# Side-chain replacements in a nanobody against XisI

The site on XisI, a protein from Cyanobacteriota, poses a problem of mixed chemistry. Its largely helical surface places nonpolar side chains among polar and charged ones, so a binder must cover the former without stranding the latter away from water or a partner. All structures here are predictions, and every judgment of binding is computed from them rather than measured.

Target sequence: MRSLSGGDCRMERVEQYRQSIRQILMSHATFESGNSDIESQLVFDTEHDHYQLLKVGWEGLKRVYNCIIHLDIKDGKIWIQRNMTDVDIARELVEIGVPKEHIILGLHPPYKRPYTGYGVA

Starting nanobody (VHH): EVQLVESGGGLVQPGRSLTLSCAASGFNVGLGYMGWYRQAPGKQRELVAAIFRRRLNYADSVKGRFTISRDNAKNSIYLQMNSLRPEDTALYYCARLDLEGNRPVLVWGQGTQVTVSS

In silico complex, binder last:
């Protein structure tokens, strides 16, 4: 039986999280794309683990420039920093296999996080 | 190796139905974006239907007539095409979303021809 060190398992798990985040954000960009006046832009910083989906463009005469989803990986856990969609991103992560304790709802102040059913950091 | 194999195309009369199938290997169809696209002669390839998790999206021209579905046990997606019209004539492609470097790209099958004609 090969015994994996905790460091090796954690590194493989974090890389799986990076791949899962990229696929989720990419799918959201593609699935919700279709308006030629508003572009979905993906900004992936895999070196510092910052992942964003932006909408950039125009709705008639109104400027559209918004970060729609922002996820980070910090200390092996996924932080949901922003979600301007009606989709439950935390639930999508759980469905891919991310444990709830590894999902931090960073968009809530710290005192609310113990009551969410997700991780507290 | 990732592979997508479409089947079920053919020549049909207007008003009839067809079911297209796309068998996938090398990845799990339940985890990512999958779609059906079509390309008529002289036109750009266009989205017909897409599925991502529990969300479905359809082109306006096929809404109410076409249904995309997924069977995770067979690692396949399907396109049920009802009330077919001559304008549905096209080469139909199964696609999945992937990354080439940091750029999102669609990976395509070879396509299956659907011809709707009297």
């Amino acid at each position: 039986m090969r015994s994996l060190s905790g460091g090796d398992c954690r590194m493989e798990r974090v890389e799986q999280y990076r791949q899962s985040i990229r696929q989720i954000l990419m799918s959201h960009a593609t699935f919700e794309s279709g308006n030629s006046d508003i572009e979905s832009q993906l900004v992936f910083d895999t070196e510092h683990d910052h992942y964003q989906l932006l909408k950039v463009g125009w709705e008639g005469l109104k400027r559209v420039y918004n970060c729609i989803i922002h996820l980070d990986i910090k200390d092996g856990k996924i932080w949901i920093q922003r979600n301007m969609t009606d989709v439950d991103i935390a639930r999508e992560l759980v469905e891919i296999g991310v444990p709830k304790e590894h999902i931090i709802l960073g968009l809530h102040p710290p005192y609310k996080r113990p009551y969410t059913g997700y991780g507290v950091a | 190796e990732v592979q997508l194999v479409e089947s079920g195309g053919g020549l049909v009369q207007p008003g009839r139905s067809l079911t297209l199938s796309c068998a996938a290997s090398g990845f799990n169809v339940g985890l990512g974006y999958m779609g059906w696209y079509r390309q008529a002669p002289g036109k750009q390839r266009e989205l017909v239907a897409a599925i991502f998790r529990r969300r479905l999206n359809y082109a306006d021209s096929v809404k109410g007539r076409f249904t995309i579905s997924r069977d995770n046990a067979k690692n396949s997606i399907y396109l049920q095409m009802n009330s077919l019209r001559p304008e549905d004539t096209a080469l139909y492609y199964c696609a999945r979303l992937d990354l080439e470097g940091n750029r999102p790209v669609l990976v395509w099958g070879q396509g299956t021809q659907v011809t709707v004609s009297s």

Numbering is sequential along each chain and follows no antibody scheme. Target residues are marked as such, and all others belong to the nanobody. Each design is built on the current lead, initially the starting sequence, and compared with it. Replacements carry forward only when a design ranks better.

## Design 1: F52M

F52M, in CDR2, ranks worse than the starting nanobody. Neither sequence is placed reliably on the target, so contacts cannot explain the difference.

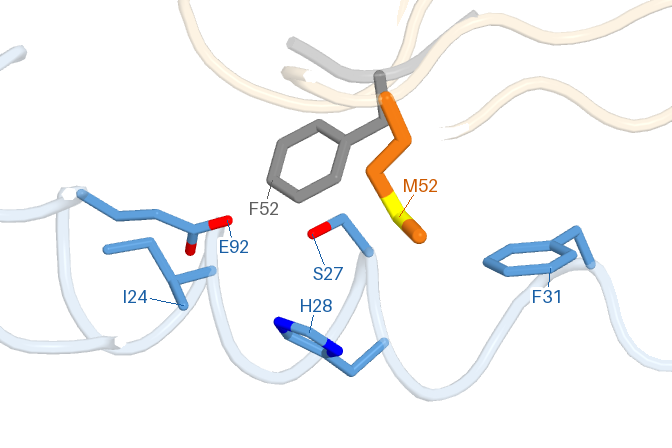
F52M is shown with the old side chain in gray, the new one in orange, and target I24, S27, H28, F31 and E92 in blue. Dashes in these pictures mark polar contacts in a single prediction; the text goes by what most predictions agree on, which may be fewer bonds.

## Design 2: G32Y

The CDR1 replacement G32Y ranks better and becomes the current lead. The nanobody now has a defined placement, with Y32 against target Q23. The ring supplies a surface that glycine lacks and may also restrain the loop.

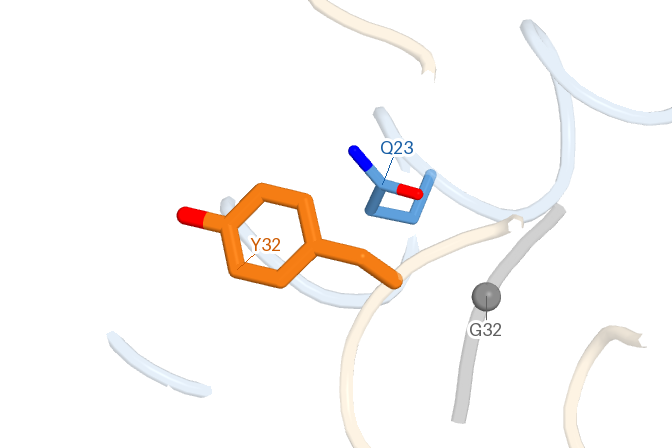
G32Y is shown beside target Q23.

## Design 3: P104I

With P104I in CDR3, the design scores below the current lead. P104 rests on target L42, whereas the isoleucine variant cannot be positioned with confidence. Proline's rigidity may help in this particular background.

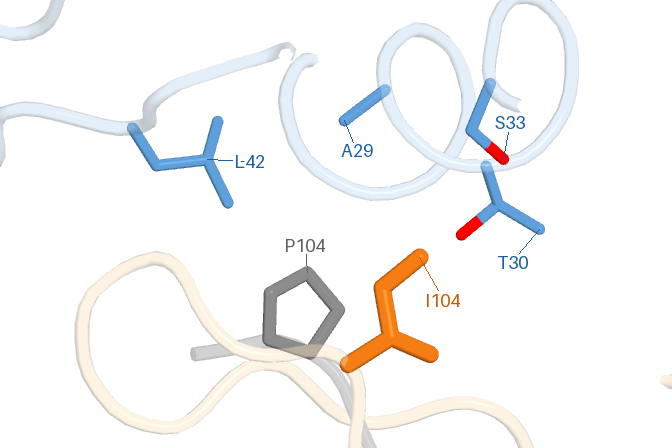
P104I is overlaid on the earlier design's pose, near target A29, T30, S33 and L42.

## Design 4: N57W and D98Y

Together, N57W in CDR2 and D98Y in CDR3 rank far worse. In the current lead, N57 lies against target F31 and D98 grazes target M26, but the variant has no dependable placement. Added bulk may be responsible, though neither replacement can be singled out.

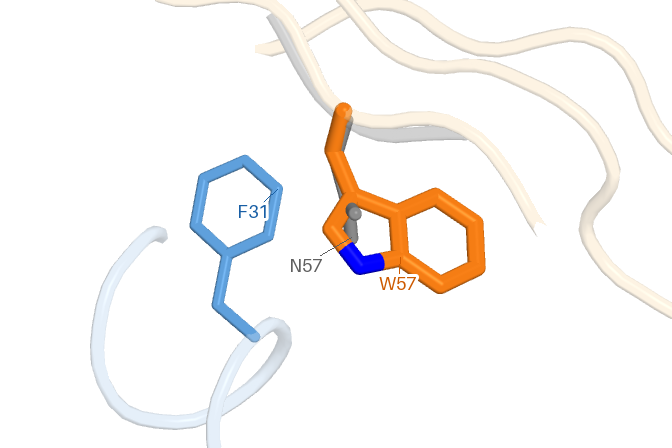
N57W is overlaid on the earlier design's pose, beside target F31.

## Design 5: N102T

N102T, in CDR3, is predicted to bind worse. N102 sits against target F44, which threonine scarcely reaches. The shorter, branched side chain seems to fit less well in this setting.

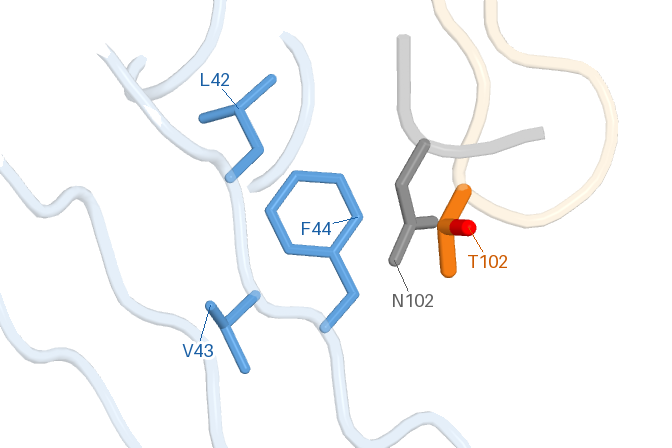
N102T is shown with target L42, V43 and F44.

## Design 6: Y33V

The CDR1 replacement Y33V scores far above the current lead and is carried forward. Valine keeps the backbone hydrogen bond to target Q23 and the packing against target S27 and F31, while giving up target T30. Elsewhere, N102 gains a hydrogen bond to the backbone of target F44. A compact nonpolar side chain plausibly lets the loops settle better than tyrosine does.

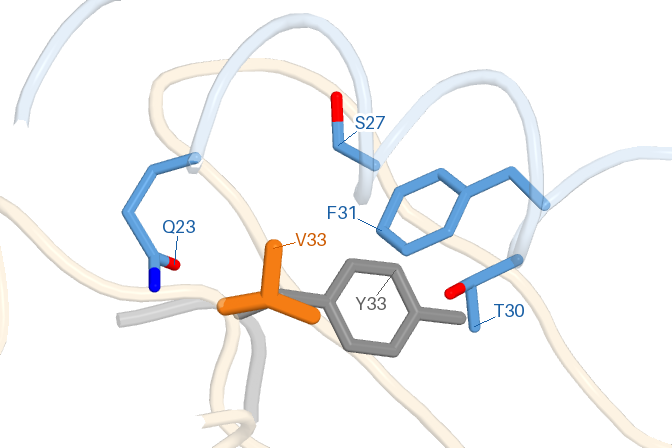
Y33V is shown with target Q23, S27, T30 and F31.

## Design 7: V33T and N57G

Combining V33T with N57G ranks worse. T33 retains its contacts with target Q23 and S27 but leaves target F31, which G57 now only brushes. Y32 also loses target Q19. Poorer coverage of the target's phenyl ring is a likely cost, to which either replacement could contribute.

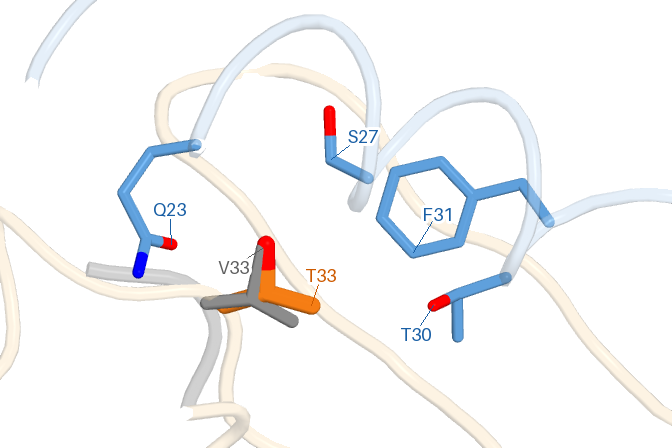
V33T is shown with target Q23, S27, T30 and F31.

## Design 8: V33S

V33S scores far below the current lead. The backbone hydrogen bond to target Q23 survives, but packing against target S27 and F31 disappears, and Y32 leaves target Q19. R54 moves away from the like charge of target R91, evidently without compensating. Serine appears too small and polar to do valine's job.

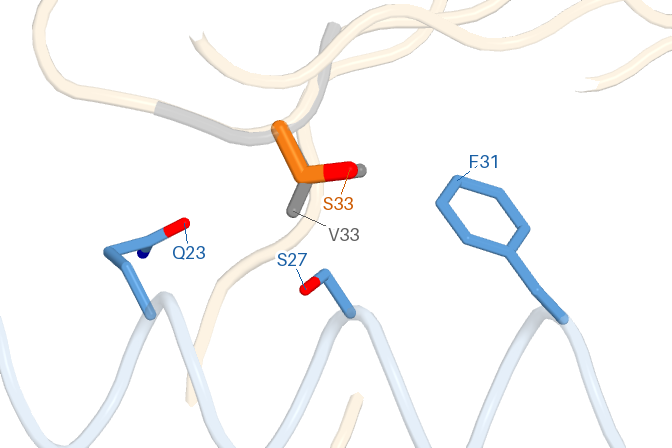
V33S is shown with target Q23, S27 and F31.

## Design 9: F52I

With F52I, the nanobody is predicted to bind far worse. F52 spans target Q23, I24, S27 and F31, while the variant lacks a reliable binding geometry. Isoleucine is shorter and branches next to the backbone, so it probably cannot reach across this stretch of helix.

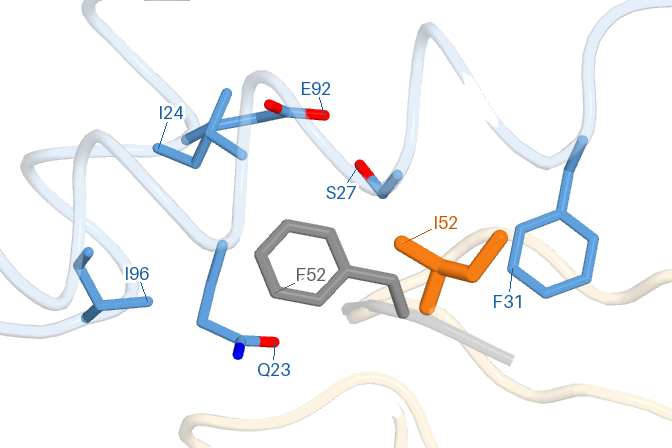
F52I is shown with target Q23, I24, S27, F31, E92 and I96.

## Design 10: I51L and R53K

The CDR2 pair I51L and R53K ranks worse. Either residue at position 51 only skims target F31. K53 keeps arginine's packing against target I96 but lacks its hydrogen bond to the backbone of target E95. That is the visible difference, but the pairing leaves its importance unresolved.

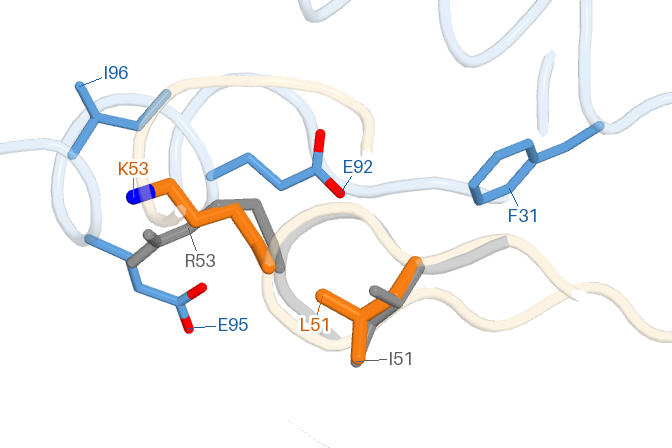
R53K and I51L are shown with target F31, E92, E95 and I96.

## Design 11: R55Q

R55Q, in CDR2, ranks far worse. R55 hydrogen-bonds to target S27, lies along target H28, F31 and V87, and forms a salt bridge with target E92. Glutamine offers only packing against target F31 and a hydrogen bond to target E92. The penalty may reflect reduced coverage of this patch as much as lost charge.

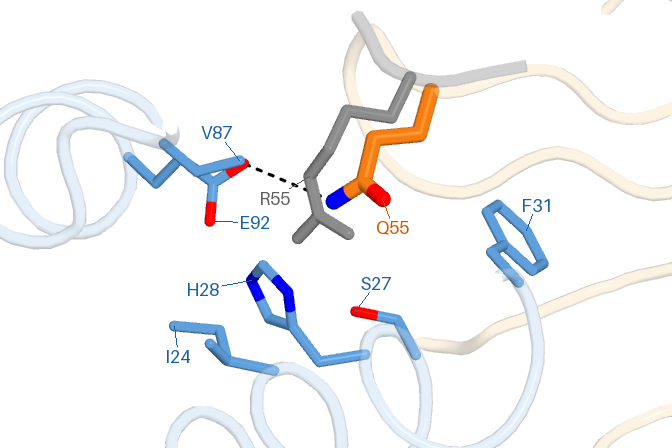
R55Q is shown with target S27, H28, F31, V87 and E92.

## Design 12: P104I

On the present background, P104I ranks about level with the current lead and is not retained. Proline and isoleucine both rest on target M26. The variant adds packing of V33 against target M26 and L99 against target L42, plus a hydrogen bond from D98 to target Q23, without evident benefit. The contrast with design 3 suggests that tolerance here depends on the surrounding interface.

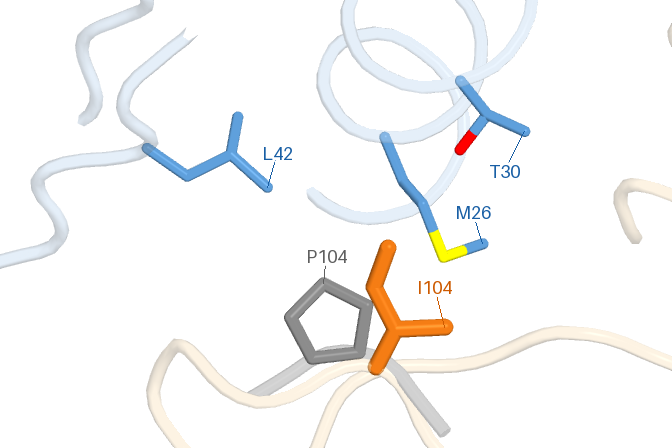
P104I is shown with target M26, T30 and L42.

## Design 13: N57Y and L97F

N57Y, combined with L97F in CDR3, scores above the current lead and takes its place. Like their predecessors, Y57 meets target F31, and F97 meets target M26 while keeping a backbone hydrogen bond to target Q23. V33 gains target M26, and D98 gains a salt bridge with target R22 and a hydrogen bond to target Q23, although L99 leaves target R22. The rings may cover nonpolar surface more fully, but their separate effects are unknown.

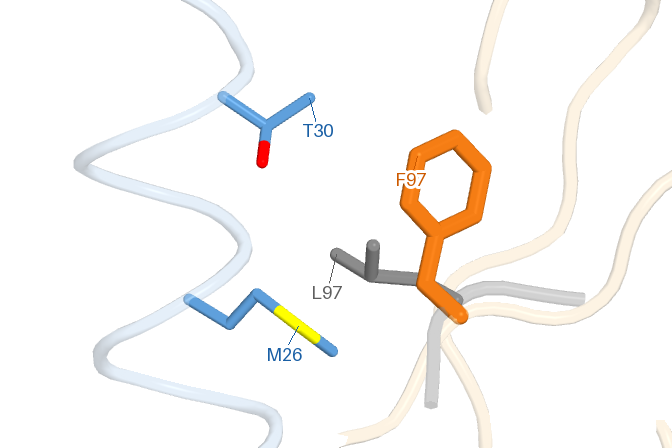
L97F is shown with target M26 and T30.

## Design 14: A50L

A50L, in CDR2, leaves the ranking essentially unchanged, so alanine stays. Leucine keeps alanine's contact with target F31 and adds target T30, while F52, F97 and L99 gain packing against target E92, T30 and R22, respectively. However, V33 loses target M26, and D98 loses its polar links to target R22 and Q23. Gains and losses may cancel.

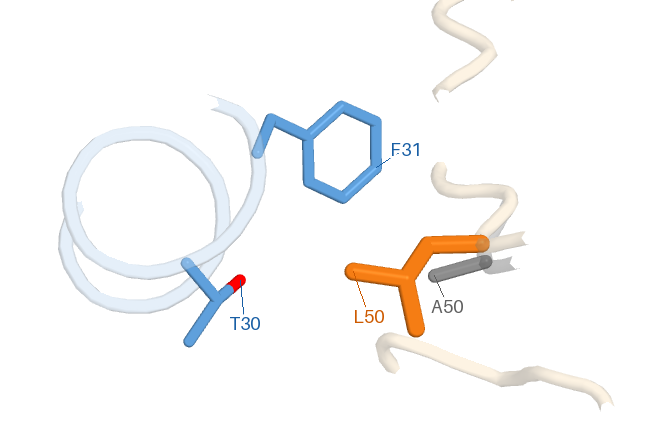
A50L is shown with target T30 and F31.

## Design 15: R53A and N102T

The design bearing R53A and N102T is predicted to bind better and becomes the current lead. A53 sits against target E92, giving up arginine's contacts with target E95 and I96. Its neighbors fill in, as L31 and F52 reach target I96 and R54 reaches target E95. T102 nestles against target L42 and F44, which N102 only grazes in the preceding lead. Since N102T alone ranks worse in design 5, either its effect depends on context or R53A outweighs it.

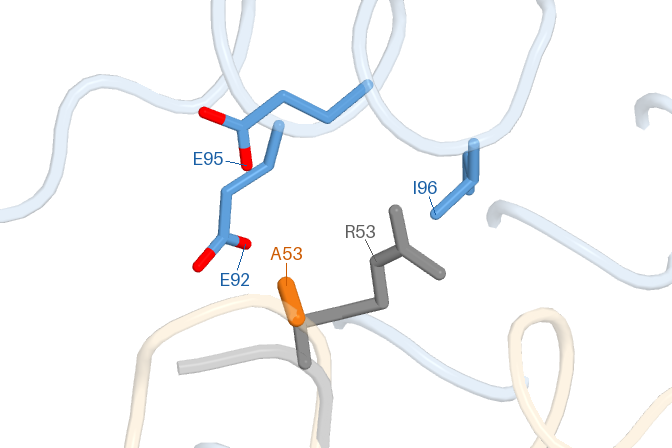
R53A is shown with target E92, E95 and I96.

## Design 16: D98L

D98L scores about the same as the current lead and is not kept. Aspartate's hydrogen bond to target Q23 gives way to glancing contact with target Q23 and M26, suggesting that this bond brings little net benefit.

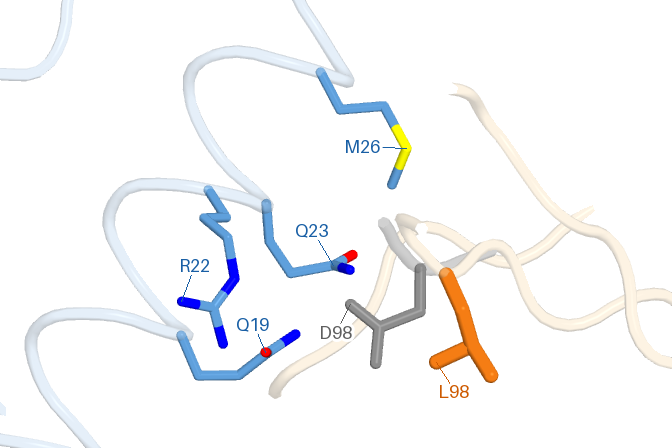
D98L is shown with target Q19, R22, Q23 and M26.

## Design 17: R55S

R55S scores below the current lead. Serine touches target F31 and hydrogen-bonds to target E92, but the salt bridge and the contacts with target S27, H28 and V87 are gone. As with glutamine, a shorter polar residue seems to leave too much of the patch uncovered.

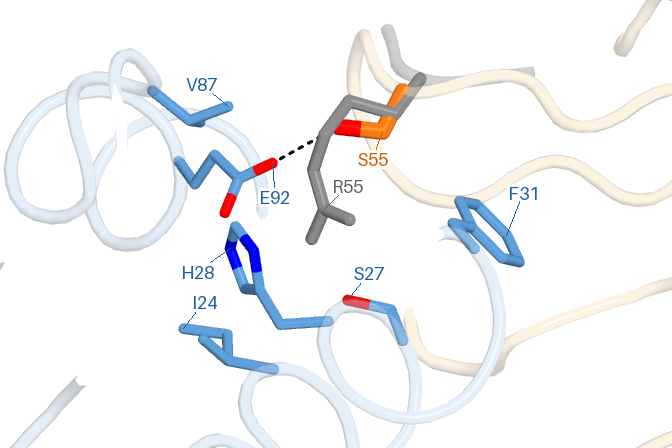
R55S is shown with target S27, H28, F31, V87 and E92.

## Design 18: F52M and R55L

F52M with R55L ranks roughly level with the current lead, and neither is adopted. M52 keeps target Q23, S27 and F31 but loses target I24 and I96. L55 lies against target S27, H28 and F31, without arginine's polar bonds or its reach to target V87. A53 and P104 gain target E95 and M26, respectively, while Y32 and L99 lose target Q19 and L42. Nonpolar packing may thus substitute for the salt bridge, at least in this combination.

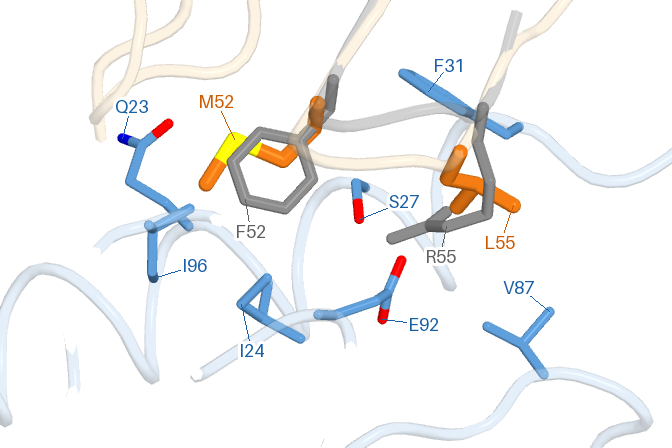
F52M and R55L are shown with target Q23, I24, S27, F31, V87, E92 and I96.

## Design 19: R55H and D98N

Paired with D98N, R55H ranks worse. Histidine retains target H28 and F31 but loses target S27, V87 and E92. N98 keeps a hydrogen bond to target Q23 and adds another to target Q19, from which Y32 withdraws. The results for R55Q and R55S point toward histidine as the cause, although this design does not isolate it.

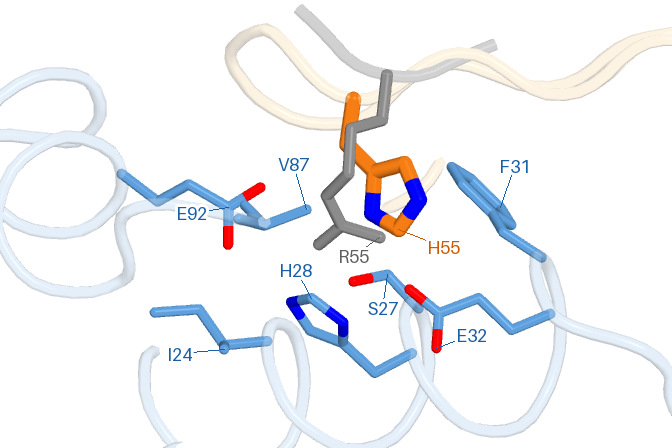
R55H is shown with target S27, H28, F31, V87 and E92.

## The final lead: G32Y, Y33V, R53A, N57Y, L97F and N102T

Design 15 is the best overall and is predicted to bind far better than the starting nanobody, with a confidently modelled interface.

Final sequence: EVQLVESGGGLVQPGRSLTLSCAASGFNVGLYVMGWYRQAPGKQRELVAAIFARRLYYADSVKGRFTISRDNAKNSIYLQMNSLRPEDTALYYCARFDLEGTRPVLVWGQGTQVTVSS

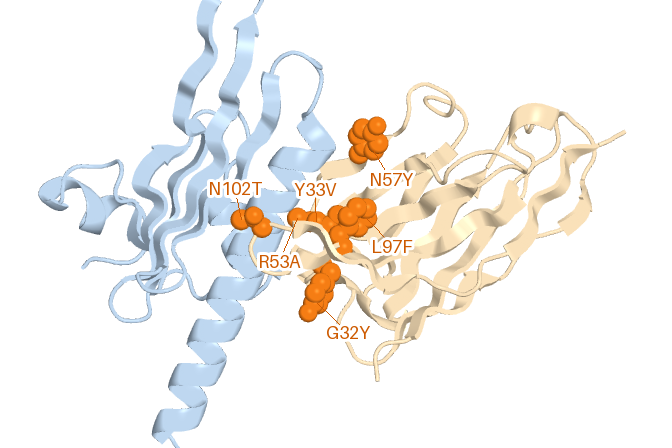
The final complex is shown with the target in pale blue, the nanobody in pale orange, and side chains that differ from the start as orange spheres.

## What the predictions favor

The predictions favor close, largely nonpolar coverage of the helix bearing target Q23, M26, S27 and F31. The clearest gains come from tyrosine at nanobody position 32 and compact, hydrophobic valine at 33. Position 52 suits phenylalanine, with methionine tolerated alongside L55. Position 55 suits arginine, which spans target S27, H28 and F31 and pairs with target E92, although leucine holds level alongside M52.

Around this core, the predictions favor aromatic residues at 57 and 97, and alanine at 53 with threonine at 102, each supported only as a pair. L99 and T102 cover target L42 and F44 on a strand. R54 forms a salt bridge with target E95 but also lies near the like charge of target R91, a balance that remains untested.

The replacements to avoid are serine or a return to tyrosine at 33, isoleucine at 52, shorter polar residues at 55, and N57W combined with D98Y. Extra contacts alone do not ensure better predicted binding, as A50L and P104I show, and a replacement can fare differently once the surrounding interface changes.